# An antibody Fv against a Nocardiaceae helix-turn-helix regulator

The target is a helix-turn-helix transcriptional regulator from Nocardiaceae, possibly just one domain of it.

Target sequence: MATRTKKNRPPTRRKEVWMRVKDGGQIRRWRKQKHFSQRELAYLVRRTQSTIYLIETGKLTSITEDLGVAIAARLDVPWEDLFDAHEVEFMPAVAHAARSKSQPISA

Starting Fv, numbered sequentially along each chain: VH: EVQLQQSGPELVKPGASVKISCKTSGYVFTRYRIYWVKQSLGKSLEWIGGNDIETDKITYKQFFKGKATLTVDKSSSTAYMELRSLTSEDSAVYYCARNNLDLPYVFAFWGQGTSVTVSS VL: DIVMTQSQKFMSTSVGDRVSVTCKSSQNIQDLVAWYQQKPGQSPKALIYSASYRFSGVPDHFTGSGSGTDFTLTISNVQSADLAEYFCQQYINEPSTFGGGTKLEIK

The structures and binding effects described here may be plausible, but all are computed and none is measured.

## Heavy-chain CDR-H2 and CDR-H3

Heavy-chain Glu54Gln, in CDR-H2, is predicted to weaken binding. The mutation removes a negative charge while keeping the side chain's size. Neither the starting Fv nor the mutant docks convincingly, so no contact can account for the difference. The starting Fv remains the template, the best design so far and the basis of the next mutant.

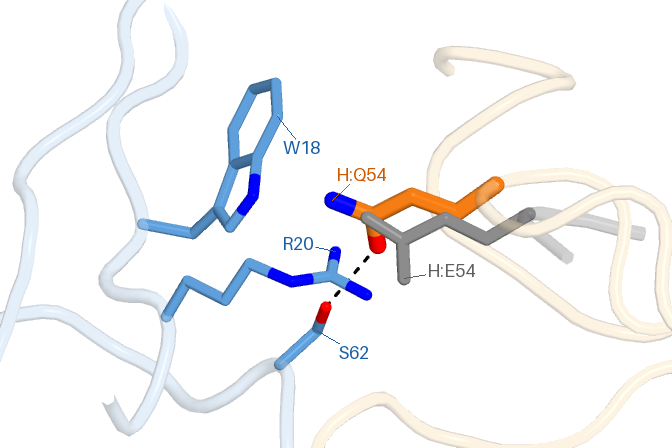
Heavy-chain Glu54Gln, with the old side chain in gray, the new one in orange and target Trp18, Arg20 and Ser62 in blue. Dashes in these pictures mark polar contacts in a single prediction; the text goes by what most predictions agree on, which may be fewer bonds.

With heavy-chain Asp102Glu, in CDR-H3, predicted affinity is much higher, and this mutant becomes the template. A well-defined complex now appears. Glu102 forms a salt bridge with target Arg47, hydrogen-bonds to both the side chain and backbone of target Thr64, and lies against target Ile63, Thr64 and Leu67. In this background, the extra methylene may help the carboxylate reach its polar partners while adding nonpolar contact.

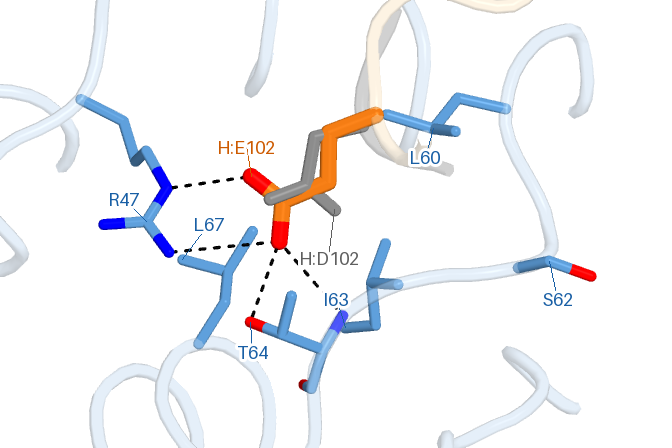
Heavy-chain Asp102Glu with target Arg47, Ile63, Thr64 and Leu67.

## The light chain at the target helix and Lys59

Light-chain Leu32Tyr, in CDR-L1, is strongly disfavored by the calculation. Leucine rests on Ser50, Tyr53 and Leu54 of a target helix, whereas tyrosine keeps Ser50 and Tyr53 but loses Leu54. The Fv shifts, gaining a backbone hydrogen bond from heavy-chain Val28 to target Glu16 but losing those that heavy-chain Tyr105 and light-chain Ile92 make with target Lys59. The ring is probably too bulky here, and Leu32 stays.

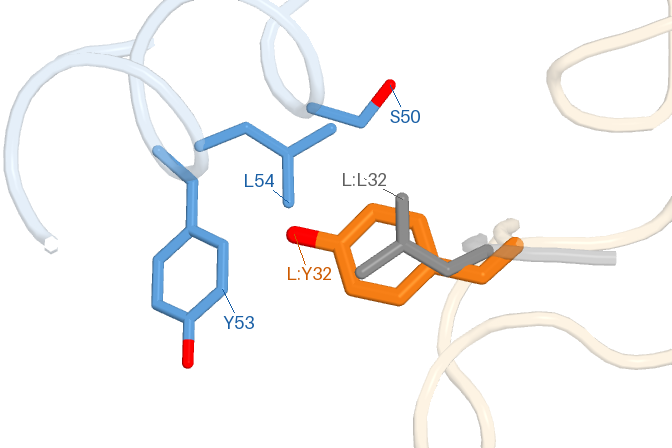
Light-chain Leu32Tyr beside target Ser50, Tyr53 and Leu54.

In CDR-L3, light-chain Asn93His is predicted to be neutral. Asparagine hydrogen-bonds to target Lys59, which histidine only grazes in an altered pose. That bond seems to contribute little, as can happen when water competes for an exposed lysine. The template keeps Asn93.

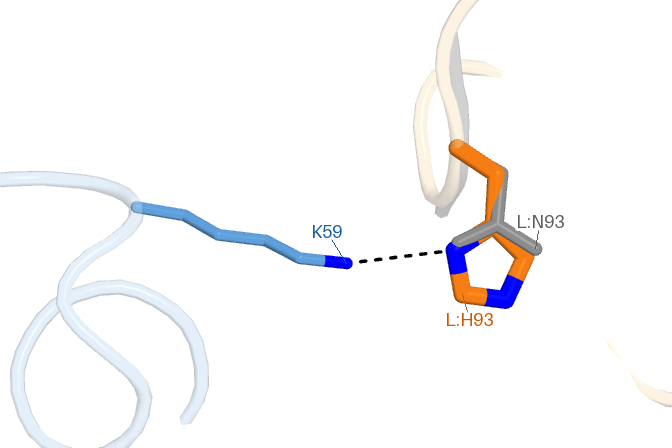
Light-chain Asn93His next to target Lys59.

## The heavy chain along the target strands and the Arg47 site

Heavy-chain Val28Arg, in CDR-H1, leaves predicted affinity about where it was. Valine sits against target Glu16, Val88 and Phe90. Arginine makes a salt bridge with Glu16 and keeps Val88, but gives up Phe90, and the accompanying shift takes heavy-chain Leu101 off target Ser62 and Ile63. The new ion pair and the lost packing appear to cancel, and the template is unchanged.

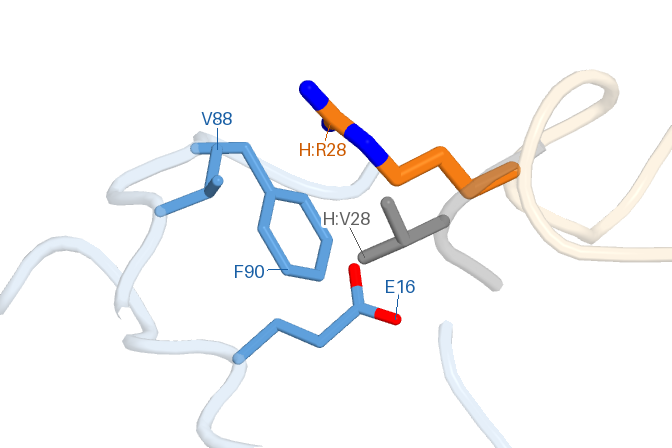
Heavy-chain Val28Arg with target Glu16, Val88 and Phe90.

The calculation is indifferent to heavy-chain Arg31Gly, in the same loop. Arginine lies on target Trp18 but brings its positive charge close to target Arg20. Glycine removes that repulsion along with nearly all of the tryptophan contact, and the Fv repositions. A good contact and a bad one may have gone together. The mutation is not kept.

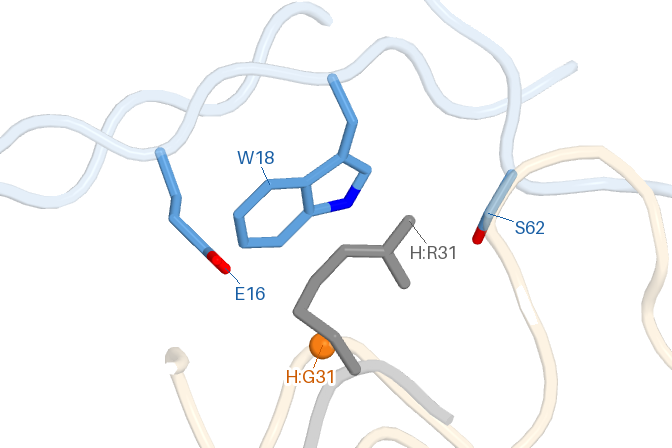
Heavy-chain Arg31Gly near target Glu16, Trp18 and Ser62.

Heavy-chain Glu102Val is predicted to be severely deleterious. The complex no longer has a reliable pose. Valine is short and nonpolar, and can reproduce neither the salt bridge to target Arg47 nor the carboxylate's hydrogen bonding at target Thr64. Hydrophobic surface alone seems insufficient here, so Glu102 is retained.

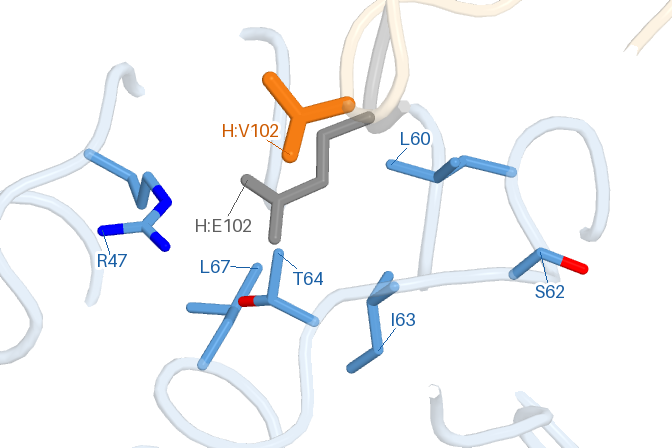
Heavy-chain Glu102Val, laid onto the template's pose, with target Arg47, Ile63, Thr64 and Leu67.

With heavy-chain Arg31Met, the modelled interaction gets stronger, giving a new template. Methionine still lies on target Trp18, without placing a positive charge beside target Arg20. As the Fv resettles, heavy-chain Glu54 also packs against Trp18 and heavy-chain Glu102 gains a backbone-to-backbone hydrogen bond with target Ser62, though light-chain Ser50 loses its contacts. The comparison with glycine suggests that relieving the repulsion pays when the tryptophan stays covered.

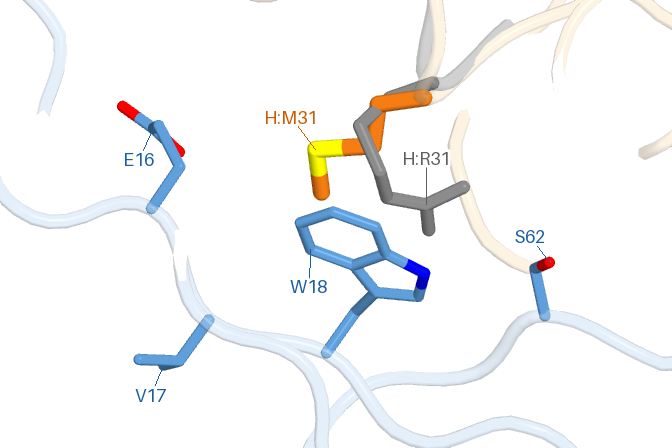
Heavy-chain Arg31Met with target Glu16, Val17, Trp18 and Ser62.

## CDR-L2 at target Thr48

Light-chain Tyr53Gln makes no appreciable difference to predicted binding. Both side chains lean on target Thr48, so this contact does not seem to need an aromatic ring. Across the interface, heavy-chain Glu54 loses its hold on target Trp18 at no evident cost. The template keeps the tyrosine.

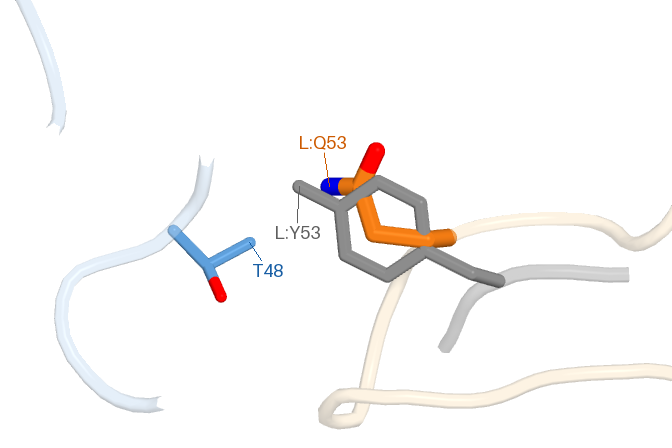
Light-chain Tyr53Gln against target Thr48.

## CDR-H1 and CDR-H2 around target Arg20 and Phe90

Heavy-chain Glu54Asp is predicted to be beneficial and is carried forward. Glutamate hydrogen-bonds to target Trp18 and Ser62, packs against Trp18 and Arg20, and forms a salt bridge with Arg20. Aspartate keeps only the packing and salt bridge with Arg20. Elsewhere, heavy-chain Pro104 gains contact with target Leu54, while heavy-chain Tyr105 loses its hydrogen bond to the backbone of target Lys59. The ion pair is probably what matters at position 54, and the shorter acid may let the neighboring loops settle better.

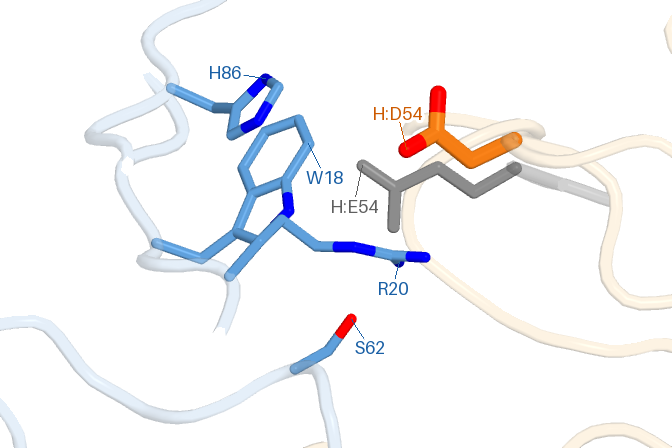
Heavy-chain Glu54Asp with target Trp18, Arg20, Ser62 and His86.

Predicted affinity is much lower for heavy-chain Tyr27Ile, in CDR-H1, and the template keeps Tyr27. Either residue just brushes target Phe90, so direct contacts do not explain the drop. The pose changes, however: heavy-chain Val28 leaves target Glu16, heavy-chain Asp54 stops packing on target Arg20, and heavy-chain Glu102 loses its backbone bond to target Ser62. New contacts from heavy-chain Tyr105 and light-chain Ser50 do not compensate. The tyrosine may support the shape of CDR-H1.

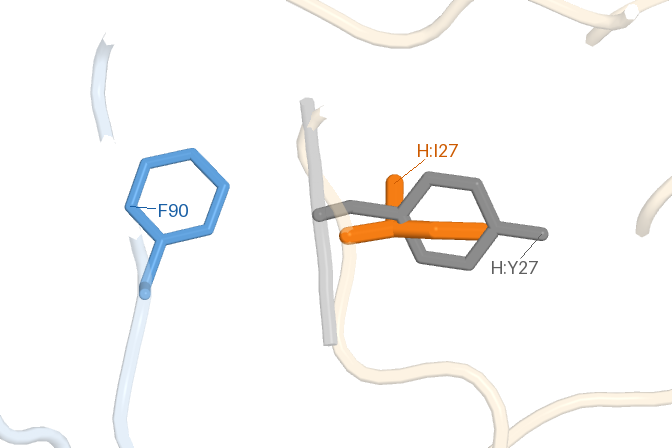
Heavy-chain Tyr27Ile near target Phe90.

Heavy-chain Asp54Leu is predicted to weaken binding sharply. Leucine packs against target Trp18 but cannot pair with target Arg20. The Fv moves, making some new contacts while losing those of heavy-chain Glu102 with the target Ser62 backbone, heavy-chain Pro104 with target Leu54, and light-chain Asp31 with target Ser50. Together with the glutamine mutant, this suggests that the position needs its negative charge. Asp54 stays.

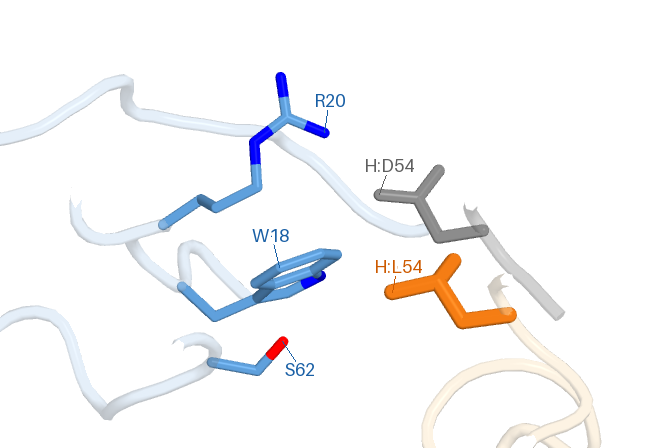
Heavy-chain Asp54Leu with target Trp18, Arg20 and Ser62.

## Packing against target Tyr53, Trp18 and the helix face

The calculation disfavors light-chain Ile92Val, in CDR-L3. Valine preserves the backbone hydrogen bond to target Lys59 but, being a carbon shorter, no longer reaches target Tyr53. In the shifted complex, light-chain Gln30 also comes off that ring. Covering the tyrosine seems to take the larger side chain, and the template keeps Ile92.

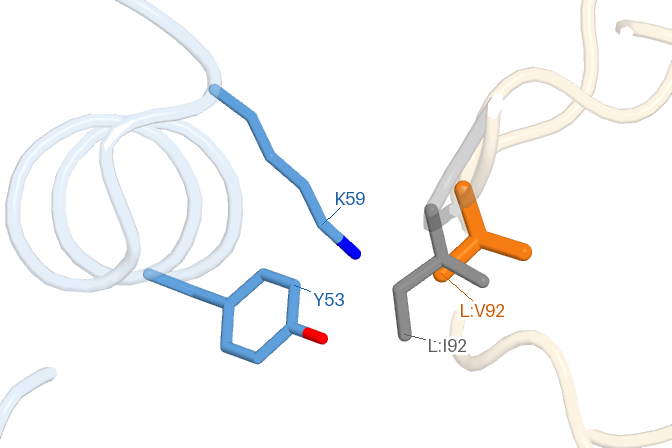
Light-chain Ile92Val with target Tyr53 and Lys59.

For heavy-chain Met31Leu, the modelled interaction gets weaker, so the mutation is dropped. Both residues contact target Trp18, but with leucine the Fv sits differently. Heavy-chain Tyr105 and light-chain Ser50 gain contacts, while heavy-chain Asp54 and Pro104 lose packing and heavy-chain Glu102 loses its backbone bond to target Ser62. A flexible, unbranched chain may fit the tryptophan with less disturbance than a branched one.

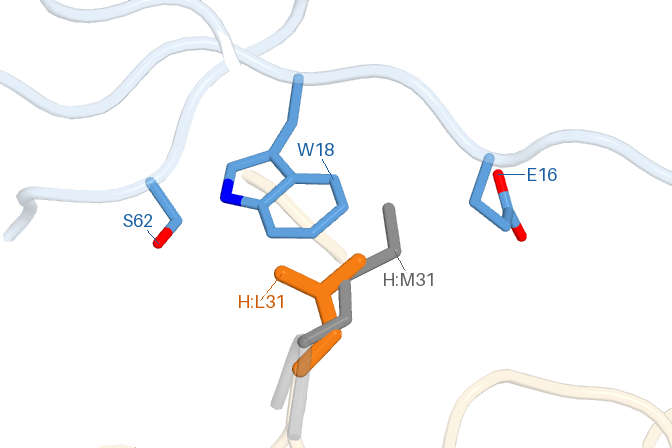
Heavy-chain Met31Leu with target Glu16, Trp18 and Ser62.

Light-chain Leu32Pro, Ser50Arg and Tyr53Asn together are predicted to be highly deleterious, and none is kept. In the template, Leu32 lies on target Ser50 and Leu54, light-chain Tyr53 lies on target Thr48, and light-chain Ser50 has no consistent partner. The mutant has no dependable pose. Proline could distort CDR-L1, and arginine adds bulk and positive charge in the neighborhood of target Arg47, but the individual effects cannot be separated.

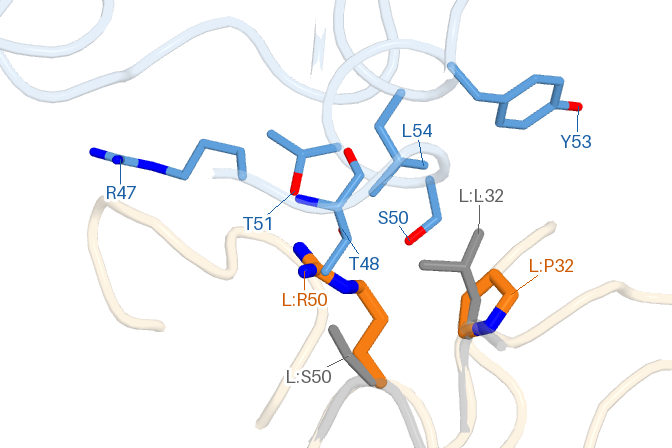
Light-chain Leu32Pro and Ser50Arg, laid onto the template's pose, with target Arg47, Thr48, Ser50, Tyr53 and Leu54.

## Around target Glu16, Lys59 and Thr64

The combination of heavy-chain Met31Lys, Arg33Glu and Tyr105Leu is predicted to strengthen binding, and all three enter the template. Lys31 keeps the packing on target Trp18 and adds a salt bridge to target Glu16, whereas the original arginine lay close to target Arg20. Arg33 had hydrogen-bonded to the backbone of target Lys59, and Tyr105 had packed against that lysine. Neither replacement makes a persistent contact, and heavy-chain Asp54 loses its packing on target Arg20. The new salt bridge could explain the gain, as could a less positive surface near Lys59, but no mutant isolates either.

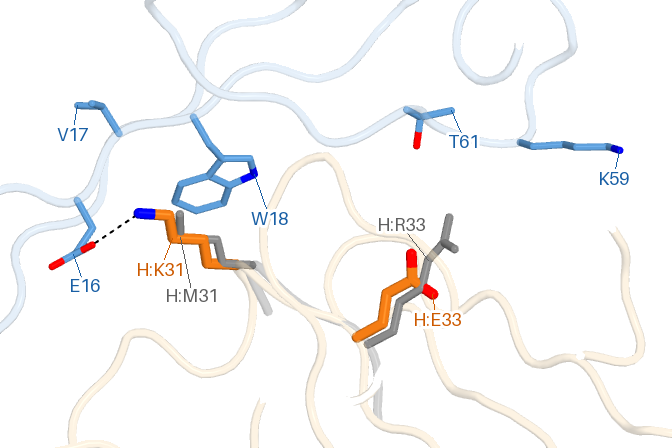
Heavy-chain Met31Lys and Arg33Glu with target Glu16, Trp18, Lys59 and Thr61.

Heavy-chain Val28Leu comes out neutral in the calculation and is not adopted. Leucine keeps valine's contacts with target Glu16, Val88 and Phe90 and extends to target Trp18. This patch appears to have room for a larger side chain without rewarding it.

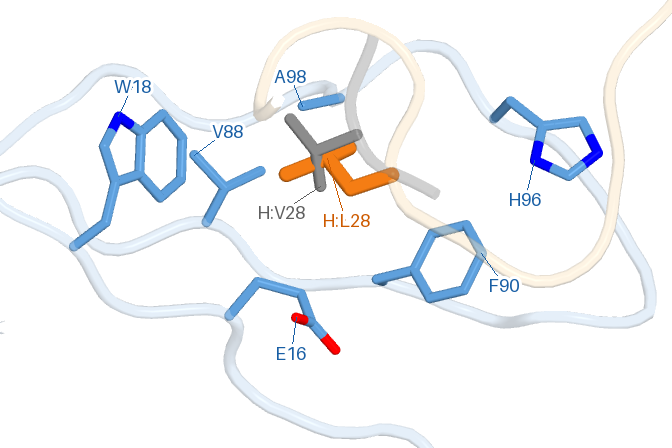
Heavy-chain Val28Leu with target Glu16, Trp18, Val88 and Phe90.

Heavy-chain Asp54Glu and Glu102Asp, combined with light-chain Ile92Leu, leave predicted affinity essentially unchanged, and the template stands. Glu54 keeps the salt bridge to target Arg20, packs against it and adds a hydrogen bond to target His86. Asp102 loses target Leu67 but retains the interactions with target Arg47, Ser62, Ile63 and Thr64. Leu92 contacts target Tyr53 and Lys59 just as isoleucine does. Aspartate can therefore occupy the Arg47 site in this background, although gains and losses among the mutations may offset each other.

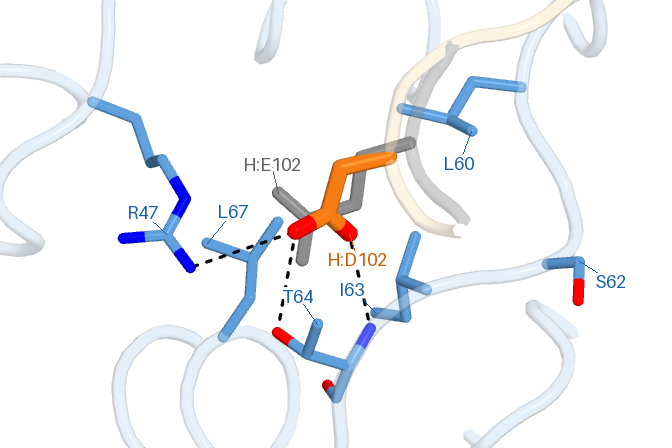
Heavy-chain Glu102Asp with target Arg47, Ser62, Ile63, Thr64 and Leu67.

## What the target asks of a binder

The best design overall carries heavy-chain Arg31Lys, Arg33Glu, Glu54Asp, Asp102Glu and Tyr105Leu, with the light chain unchanged. Its predicted binding is far stronger than that of the starting Fv, and its modelled interface is well defined.

Final sequence: VH: EVQLQQSGPELVKPGASVKISCKTSGYVFTKYEIYWVKQSLGKSLEWIGGNDIDTDKITYKQFFKGKATLTVDKSSSTAYMELRSLTSEDSAVYYCARNNLELPLVFAFWGQGTSVTVSS VL: DIVMTQSQKFMSTSVGDRVSVTCKSSQNIQDLVAWYQQKPGQSPKALIYSASYRFSGVPDHFTGSGSGTDFTLTISNVQSADLAEYFCQQYINEPSTFGGGTKLEIK

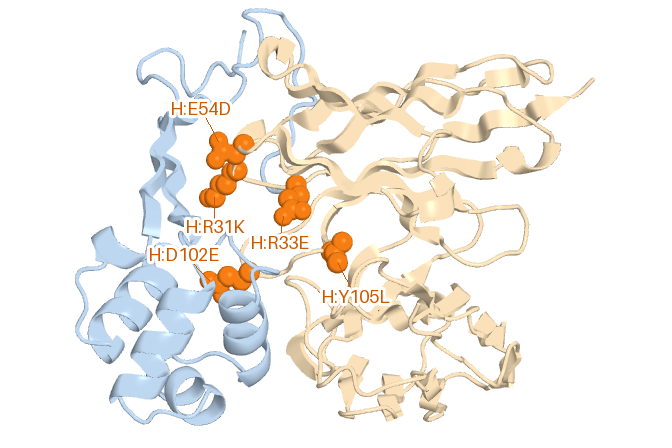
The whole final complex, with the target in pale blue, the Fv in pale orange and the side chains that differ from the start as orange spheres.

The predictions favor acids facing the target's Arg47 and Arg20. Heavy-chain position 102 pairs with Arg47 and hydrogen-bonds to target Thr64, flanked by packing from heavy-chain Leu101 and Pro104. Glutamate is the best-supported choice, with aspartate tolerated in one combination. Heavy-chain Asp52 and Asp54 pair with Arg20, and at position 54 aspartate is preferred when compared alone with glutamate.

Over target Trp18, the calculation favors a long, unbranched side chain at heavy-chain position 31: methionine, or lysine, which also reaches target Glu16 but was tried only with other mutations. The target helix suits medium-sized aliphatic residues, with light-chain Leu32 against target Leu54 and light-chain Ile92 against target Tyr53. Heavy-chain position 28 and light-chain positions 53 and 93 tolerate the substitutions tried singly.

The changes to avoid, on these predictions, are removing the charge at heavy-chain 54 or 102, placing a positive charge beside target Arg20, putting a bulky ring at light-chain 32, and shortening light-chain 92. Heavy-chain Tyr27 is also best kept, even though it hardly meets the target.